The binder covers a surface where a stretch of beta sheet meets neighboring loops and helices, with charged side chains scattered among aromatic and small residues. It belongs to a bacterial NIF system FeS cluster assembly NifU N-terminal domain-containing protein.

The target sequence: MDLDPVTWFDEHFRNPRHAGSLPADDIDVGTGRVEDARSGDVTRLQVRIDKVSREILDARFKAYGCSFTIASASFITDLVIGRKMVSALAITLDEINEALSLPVTKRYCAELARDAMQLAVVDYETKQDAKAHVISEQNR

The starting design, an 83-residue minibinder: MSRRNYNPYFDFDLEEKKERARRNFYSLIEELGVDPEDEENAEIIEKIRERLSAELATADTAEEVLEIFFDNQFELLKEFRNR

Here is the predicted structure of the unmutated complex.
């Protein structure tokens, strides 16, 4: 009798990648947090992005919800490390849904993960713009 | 200064988040396929449950509840990922 193969969903739920946090105050760390109003599920994603290469050097998540919320956050953090931030922003919901075989009623979990990643990149960019403004004021 | 500067009021939103954390804890045990009647499993579950309960009792904000739940959720996953 053959053992059932481990699915990407099972792996990311039972052994989540990159659980934890990055120092939110670091200039090169962006934080994004999204809550689903209906379920109350929360996904928080943090990314460390290299200023020169624009690559995501590290990603961490905390997720509050069901197994699919955990697996979605784990999957996207694992997927984005090593990518340019523009390439990470191009990840589609279909890619997440199909990779994890999410049931229709749980596809919002992929949306939370993708949206949290996008907000983390936006937060990073906001910090870079604010730093550039401070440096400009100091050089006057 | 506190948002509540009169008599303390019961914060239904905060208490609802705490109750969800308690429910989600047991839901995760079920999703992991952990047999709660197994004596070793029951001991681990009860240890984490007692810590979750004690920490939630001290939480004053929704963010604290989320951090408390995440840490206990992660420990639950670690304890049972290879069992």
């Amino acid at each position: 009798m053959d053992l059932d193969p481990v699915t990407w969903f099972d792996e990311h739920f039972r052994n989540p990648r990159h659980a934890g946090s990055l120092p939110a105050d670091d200039i090169d760390v962006g934080t994004g947090r999204v809550e689903d109003a209906r379920s109350g599920d929360v996904t928080r994603l943090q990314v460390r992005i290299d200023k020169v290469s624009r690559e995501i050097l590290d990603a961490r998540f905390k997720a509050y919800g069901c197994s699919f919320t955990i697996a979605s956050a784990s999957f996207i953090t694992d997927l984005v490390i090593g990518r340019k931030m523009v390439s990470a922003l191009a990840i589609t919901l279909d890619e997440i849904n199909e990779a994890l075989s999410l049931p229709v009623t749980k596809r919002y979990c992929a949306e939370l993960a993708r949206d949290a990643m996008q907000l983390a990149v936006v937060d990073y960019e906001t910090k870079q713009d604010a730093k550039a403004h401070v440096i400009s004021e100091q050089n006057r | 200064m506190s948002r509540r500067n009169y008599n303390p009021y019961f914060d239904f939103d905060l208490e609802e988040k705490k109750e969800r954390a308690r429910r989600n804890f047991y839901s995760l045990i079920e999703e992991l396929g952990v047999d709660p009647e197994d004596e070793e499993n029951a001991e681990i579950i009860e240890k984490i449950r007692e810590r979750l309960s004690a920490e939630l009792a001290t939480a004053d904000t929704a963010e604290e509840v989320l951090e408390i739940f995440f840490d206990n959720q992660f420990e639950l996953l670690k304890e049972f990922r290879n069992r």

All structures and effects described here come from computation, not from experiment.

At the start, the binder's first helix sets Arg20 and Ala21 against target Tyr64, and Leu28, Glu31 and Leu32 against target Phe13. Its third helix brings Leu66, Glu67, Phe69 and Phe70 onto the sheet. Each variant edits the working design, meaning the best binder so far.

What happens with Lys17→Glu/Glu63→Ala/Arg81→Lys, in the first helix, the third helix and the tail?

Result: Predicted binding is reduced, and the starting design stays. Reversing the charge at binder position 17 removes a salt bridge to target Glu35, and Ala63 cannot keep the one to target Arg33. Where Arg81 hydrogen-bonds to target Asn15, lysine only grazes it. The binder also shifts, and no single edit can be blamed.

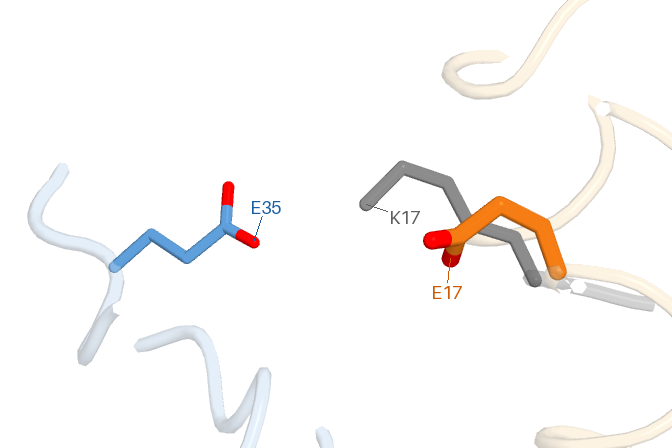
Lys17→Glu beside target Glu35, with the old side chain gray, the new one orange and the target's residues blue. In every panel, a dashed line is a polar contact in that particular model; some don't hold up in repeat predictions, and the text doesn't count them.

How does the design respond to Lys17→Phe/Leu32→Thr/Glu67→Tyr, spread over both contacting helices?

Result: The variant underperforms badly in silico. It has no reliable placement on the target, so its new contacts cannot be described. The edits remove the charges that pair with target Glu35, Arg44 and Lys62, along with a leucine resting on target Phe13 and Arg14. Plausibly, too many anchors go at once.

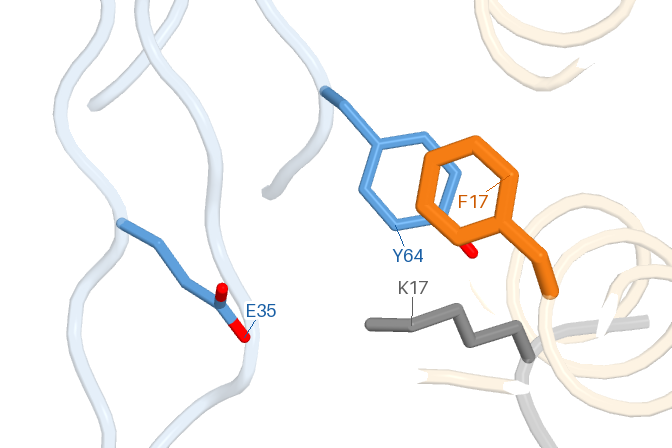
Lys17→Phe, shown with target Glu35 and Tyr64.

Does Asp71→Glu, a longer acid in the third helix, make a difference?

Result: Predicted binding is essentially unchanged, and the edit is not kept. The aspartate only brushes target Lys62, and the glutamate finds no lasting partner, so little seems to be at stake.

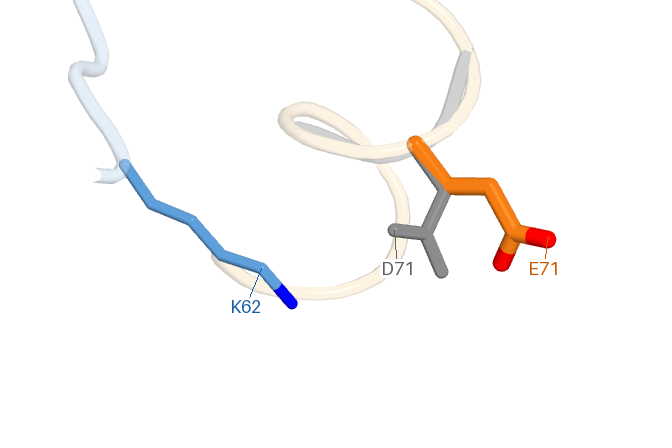
Asp71→Glu near target Lys62.

What of Ala21→Tyr/Phe69→Ile/Asp71→Trp, which redistributes bulk on the first and third helices?

Result: It underperforms the working design in silico. Binder Tyr21 retains alanine's packing and backbone hydrogen bond with target Tyr64, and Ile69 touches that ring as phenylalanine does. Binder Trp71 makes no lasting contact, while Leu66 loses touch with the same target tyrosine. The fit around the ring may be poorer, though the contacts explain little.

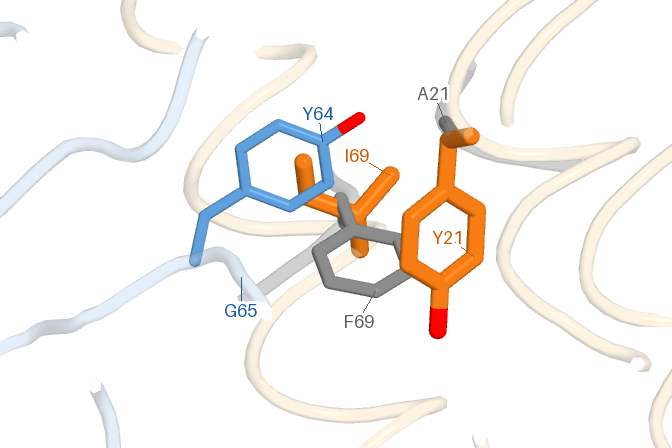
Ala21→Tyr/Phe69→Ile around target Tyr64 and Gly65.

What follows from Leu28→Ile/Glu63→Ser/Phe69→Met, on the same helices?

Result: Predicted binding is improved, and this becomes the working design. Binder residue 28 moves its packing from target Phe13 to Cys66, and flexible Met69 takes over the contact with target Tyr64. Binder Asn24 now lies against target Gly65 and hydrogen-bonds to its backbone. Ser63 gives up the salt bridge to target Arg33, which therefore looks dispensable. Better seating on the target loop may explain the gain, but the edits share the credit.

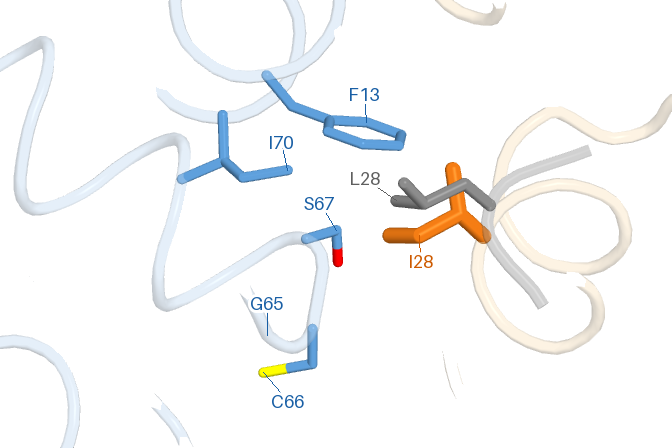
Leu28→Ile among target Phe13, Gly65, Cys66, Ser67 and Ile70.

Suppose two leucines of the third helix turn aromatic, as Leu66→Tyr/Leu77→Phe?

Result: Predicted binding is reduced. Binder Tyr66 trades leucine's contact with target Tyr64 for target Arg33 and a hydrogen bond to target Glu35. Phe77 keeps target Phe13 and Pro16 and adds target Ile70. Elsewhere, binder Glu31 loses its hydrogen bond to the backbone of target Ser67, suggesting that the rings fit at their neighbors' expense.

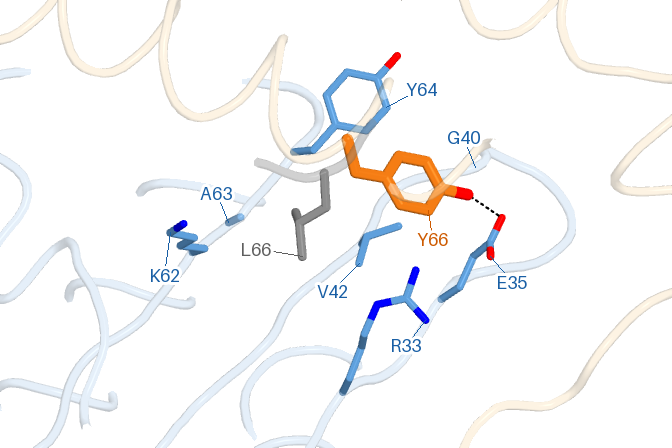
Leu66→Tyr with target Arg33, Glu35, Val42 and Tyr64.

How does Leu77→Tyr fare as a single edit?

Result: In silico, it underperforms. Leucine lies against target Phe13 and Pro16, whereas tyrosine meets target Phe13 and Ile70. Binder Glu31 loses its packing with target Phe13, and binder Gln73 moves its hydrogen bond from target Ala63 to Gly65. Together with the previous variant, this suggests the site suits leucine better than a rigid ring.

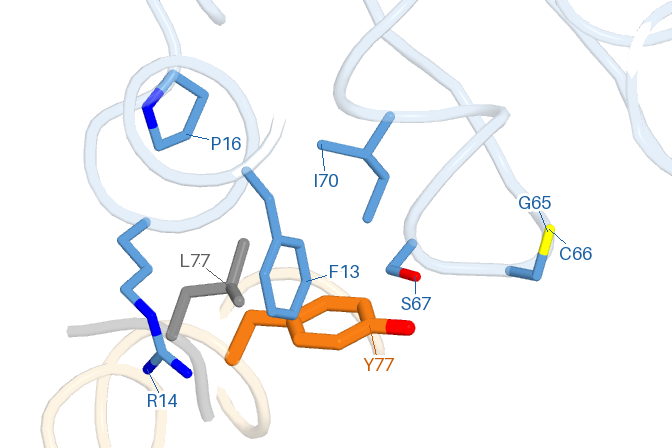
Leu77→Tyr with target Phe13, Arg14, Pro16 and Ile70.

What comes of Thr58→Val/Leu66→Asp/Phe70→Met, in the second and third helices?

Result: Predicted binding stays about level, so the working design stands. Binder position 58 remains off the interface. Asp66 loses target Tyr64 and forms a salt bridge with target Arg33, but sits near the like charge of target Glu35. Met70 leaves target Ala19 and reaches target Val42 and Tyr64. Gains and costs may cancel.

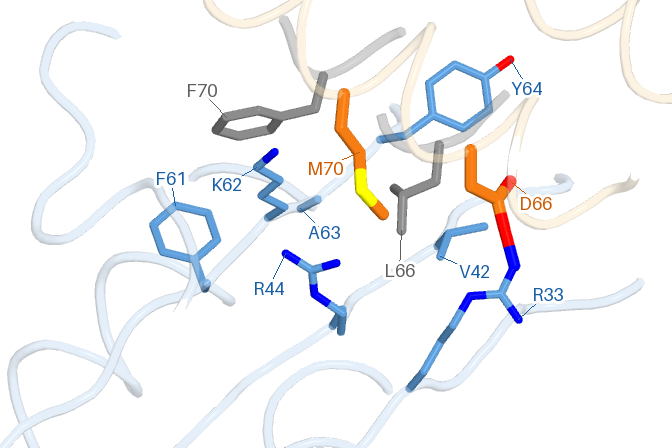
Leu66→Asp/Phe70→Met with target Arg33, Val42, Lys62 and Tyr64.

Does removing a charge from the third helix with Lys78→Gln matter?

Result: The variant performs much like the working design in silico and is not kept. Neither side chain holds a contact with the target, and the small rearrangements around binder Leu66, Glu67 and Phe70 appear to balance out.

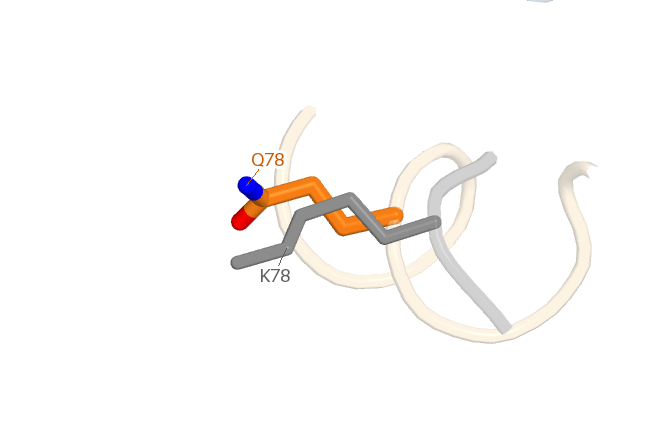
Lys78→Gln, with no target residue close enough to draw.

What if Arg20→Tyr/Met69→Trp puts a large ring on each contacting helix?

Result: Predicted binding is reduced. Binder Arg20 rests on target Gly40, while Tyr20 instead hydrogen-bonds to target Asp41 and meets target Tyr64. Trp69 keeps methionine's contact with that ring. However, binder Asn24, Glu67 and Gln73 lose their packing with target Gly65, Lys62 and Tyr64 respectively, so crowding is a possible cause.

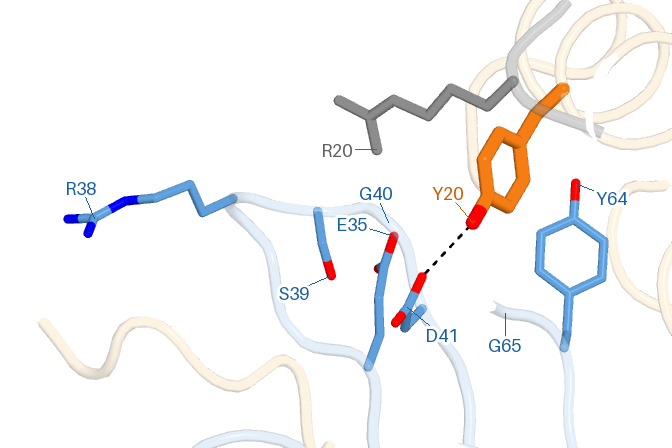
Arg20→Tyr with target Gly40, Asp41 and Tyr64.

What does Phe70→Ile do in the middle of the third helix?

Result: This variant underperforms in silico. The phenylalanine spans target Ala19, Lys62 and Ala63, whereas isoleucine no longer reaches Ala19. Methionine also misses that residue, but spreads farther over the sheet in its variant. The likely lesson is that this position needs more reach than a short, branched side chain offers.

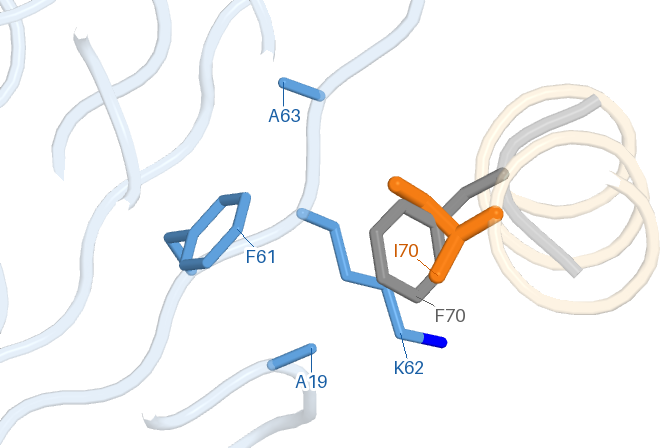
Phe70→Ile with target Ala19, Phe61, Lys62 and Ala63.

How about Glu31→Ser/Leu32→Glu, which moves an acid one step along the first helix?

Result: Predicted binding is sharply reduced. Binder Glu31 leans on target Phe13 and hydrogen-bonds to both the backbone and side chain of target Ser67, which the short serine hardly reaches. Glu32 still touches target Phe13, but puts a charge where leucine offers a nonpolar surface. Binder Asn24 also lets go of target Gly65. The lost hydrogen bonds probably matter, though neither edit is tested alone.

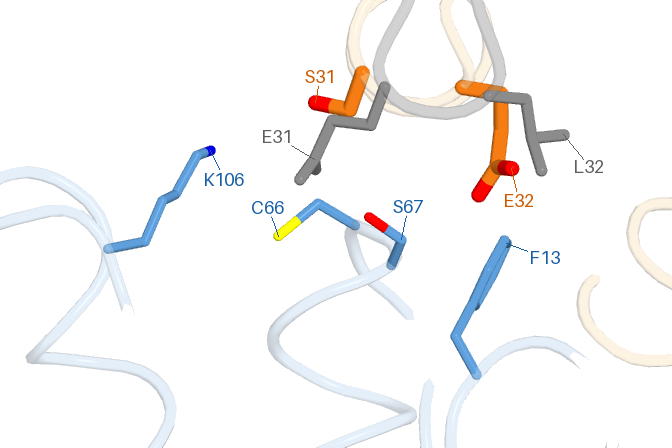
Glu31→Ser/Leu32→Glu with target Phe13, Cys66, Ser67 and Lys106, the old binder laid onto the new pose.

Does the kind of positive side chain count, as in Arg20→Lys on the first helix?

Result: Predicted binding is about the same, and arginine stays. Lysine keeps the contact with target Gly40 and adds hydrogen bonds involving target Ser39 and Tyr64. Packing is lost elsewhere, including binder Phe70 against target Ala19, which may offset those additions.

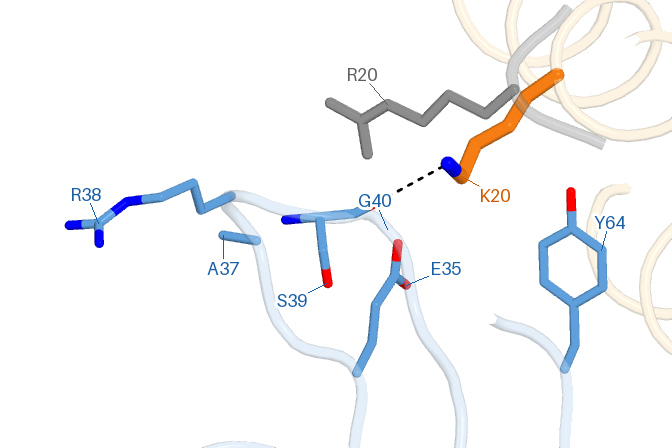
Arg20→Lys with target Ser39, Gly40 and Tyr64.

What is the effect of Gln73→His in the third helix?

Result: The histidine variant underperforms in silico. Glutamine hydrogen-bonds to the backbone of target Ala63 while touching target Tyr64. Histidine lies against target Tyr64, Gly65 and Ile70 without making that bond. The broader packing apparently does not replace what the flexible amide provides.

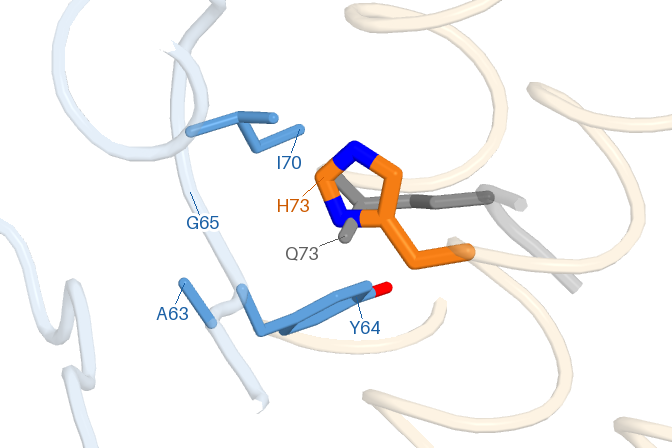
Gln73→His with target Ala63, Tyr64, Gly65 and Ile70.

Where does Arg20→Ile/Arg81→His, in the first helix and the tail, lead?

Result: It outperforms the working design in silico, and both edits are carried forward. Binder residue 20 moves from target Gly40 to Tyr64, and residue 81 from target Asn15 to Arg14. The binder shifts, bringing its Phe12 onto target Glu35 and Gly40, while its Asn24 and Ile28 leave target Gly65 and Cys66. The gain may come from this new seating as much as from either side chain.

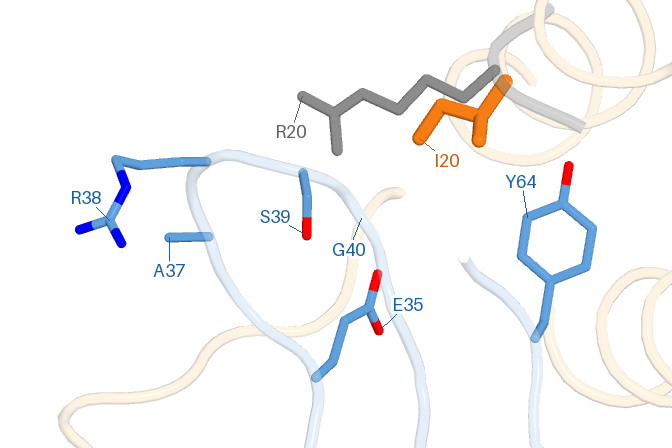
Arg20→Ile with target Glu35, Gly40 and Tyr64.

And Arg4→Lys, in the binder's opening loop?

Result: Predicted binding is effectively unchanged, and the edit is dropped. Neither residue stays in contact with the target, which fits the lack of effect.

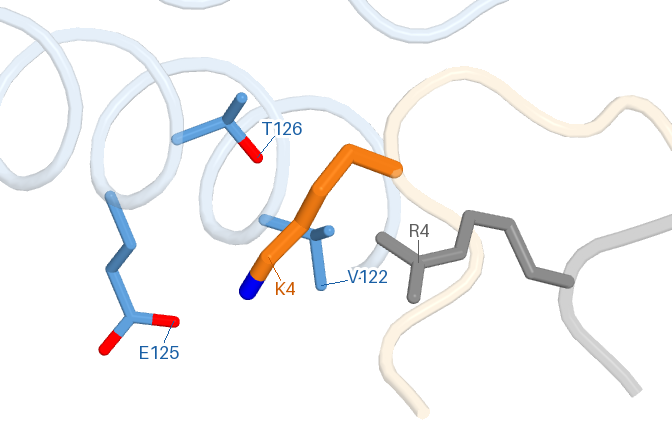
Arg4→Lys with target Val122, Glu125 and Thr126, the old binder laid onto the new pose.

What happens when Asn24→Phe replaces an amide with a ring in the first helix?

Result: Predicted binding is improved, making this the working design. Since the earlier shift, binder Asn24 only skims target Tyr64, whereas phenylalanine lies across target Asp41, Tyr64, Gly65 and Cys66. Glycine has no side chain, which probably leaves room for a flat ring. The binder shifts again, with its Ile28 regaining target Cys66 and its Val65 reaching target Tyr64.

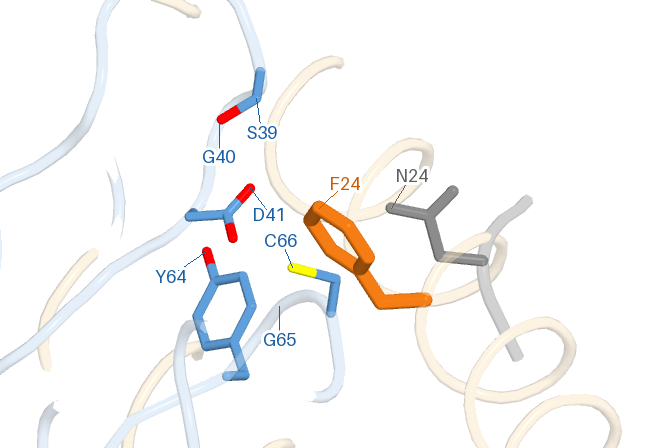
Asn24→Phe with target Asp41, Tyr64, Gly65 and Cys66.

How does Phe10→Trp/Phe24→Gln/Leu66→Ile, in the opening loop and both contacting helices, compare?

Result: It underperforms by a wide margin in silico. Binder Trp10 sits more firmly on target Ala37, but Gln24 gives up target Asp41 and Cys66, despite hydrogen-bonding to the backbone of target Gly65. Leu66 spans target Val42, Arg44, Lys62, Ala63 and Tyr64, of which Ile66 keeps only the valine. The binder shifts, and thinner packing at both helical positions is the likely cause.

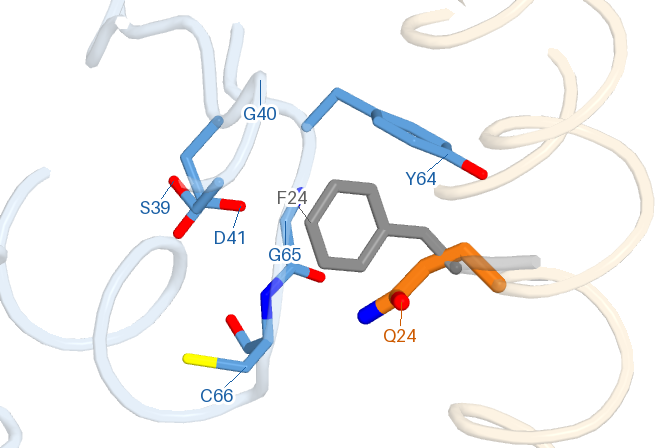
Phe24→Gln with target Asp41, Tyr64, Gly65 and Cys66.

The best design overall carries Arg20→Ile/Asn24→Phe/Leu28→Ile/Glu63→Ser/Phe69→Met/Arg81→His. It far outperforms the start in silico, and its interface is predicted with confidence.

Its sequence: MSRRNYNPYFDFDLEEKKEIARRFFYSIIEELGVDPEDEENAEIIEKIRERLSAELATADTASEVLEIMFDNQFELLKEFHNR

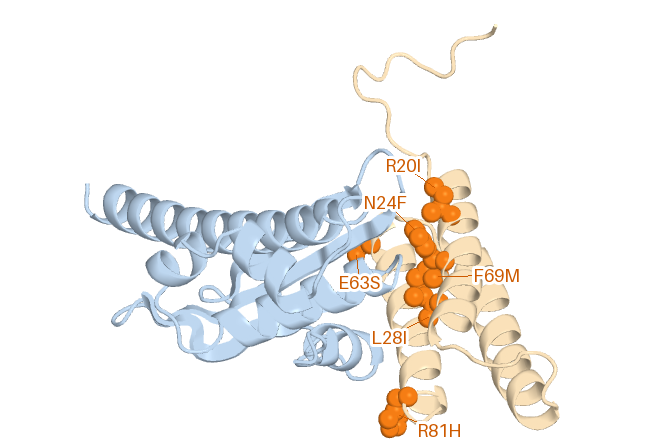
The whole final complex, with the target pale blue, the binder pale orange and the side chains that differ from the start as orange spheres.

What, then, does this target want from a binder? The predictions favor a nonpolar cradle around target Tyr64, built from binder Phe24, Val65, Leu66 and Met69. The ring at position 24 has the clearest support, since it improves predicted binding as a single edit. Isoleucines at binder positions 20 and 28 flank it, although each arrives with other edits. Along the third helix, the predictions favor a far-reaching hydrophobic side chain such as phenylalanine at 70, glutamine over histidine at 73, and leucine over an aromatic at 77.

Around that core, the favored design keeps its polar partners: binder Lys17 with target Glu35, binder Glu67 with target Arg44 and Lys62, and binder Glu31 with target Ser67, next to binder Leu32 on target Phe13. Their importance is inferred from combined edits. Binder positions 4, 71 and 78 tolerate mild changes. The predictions disfavor stripping away those polar partners, shortening the reach onto the sheet, and adding bulky rings where they displace existing contacts.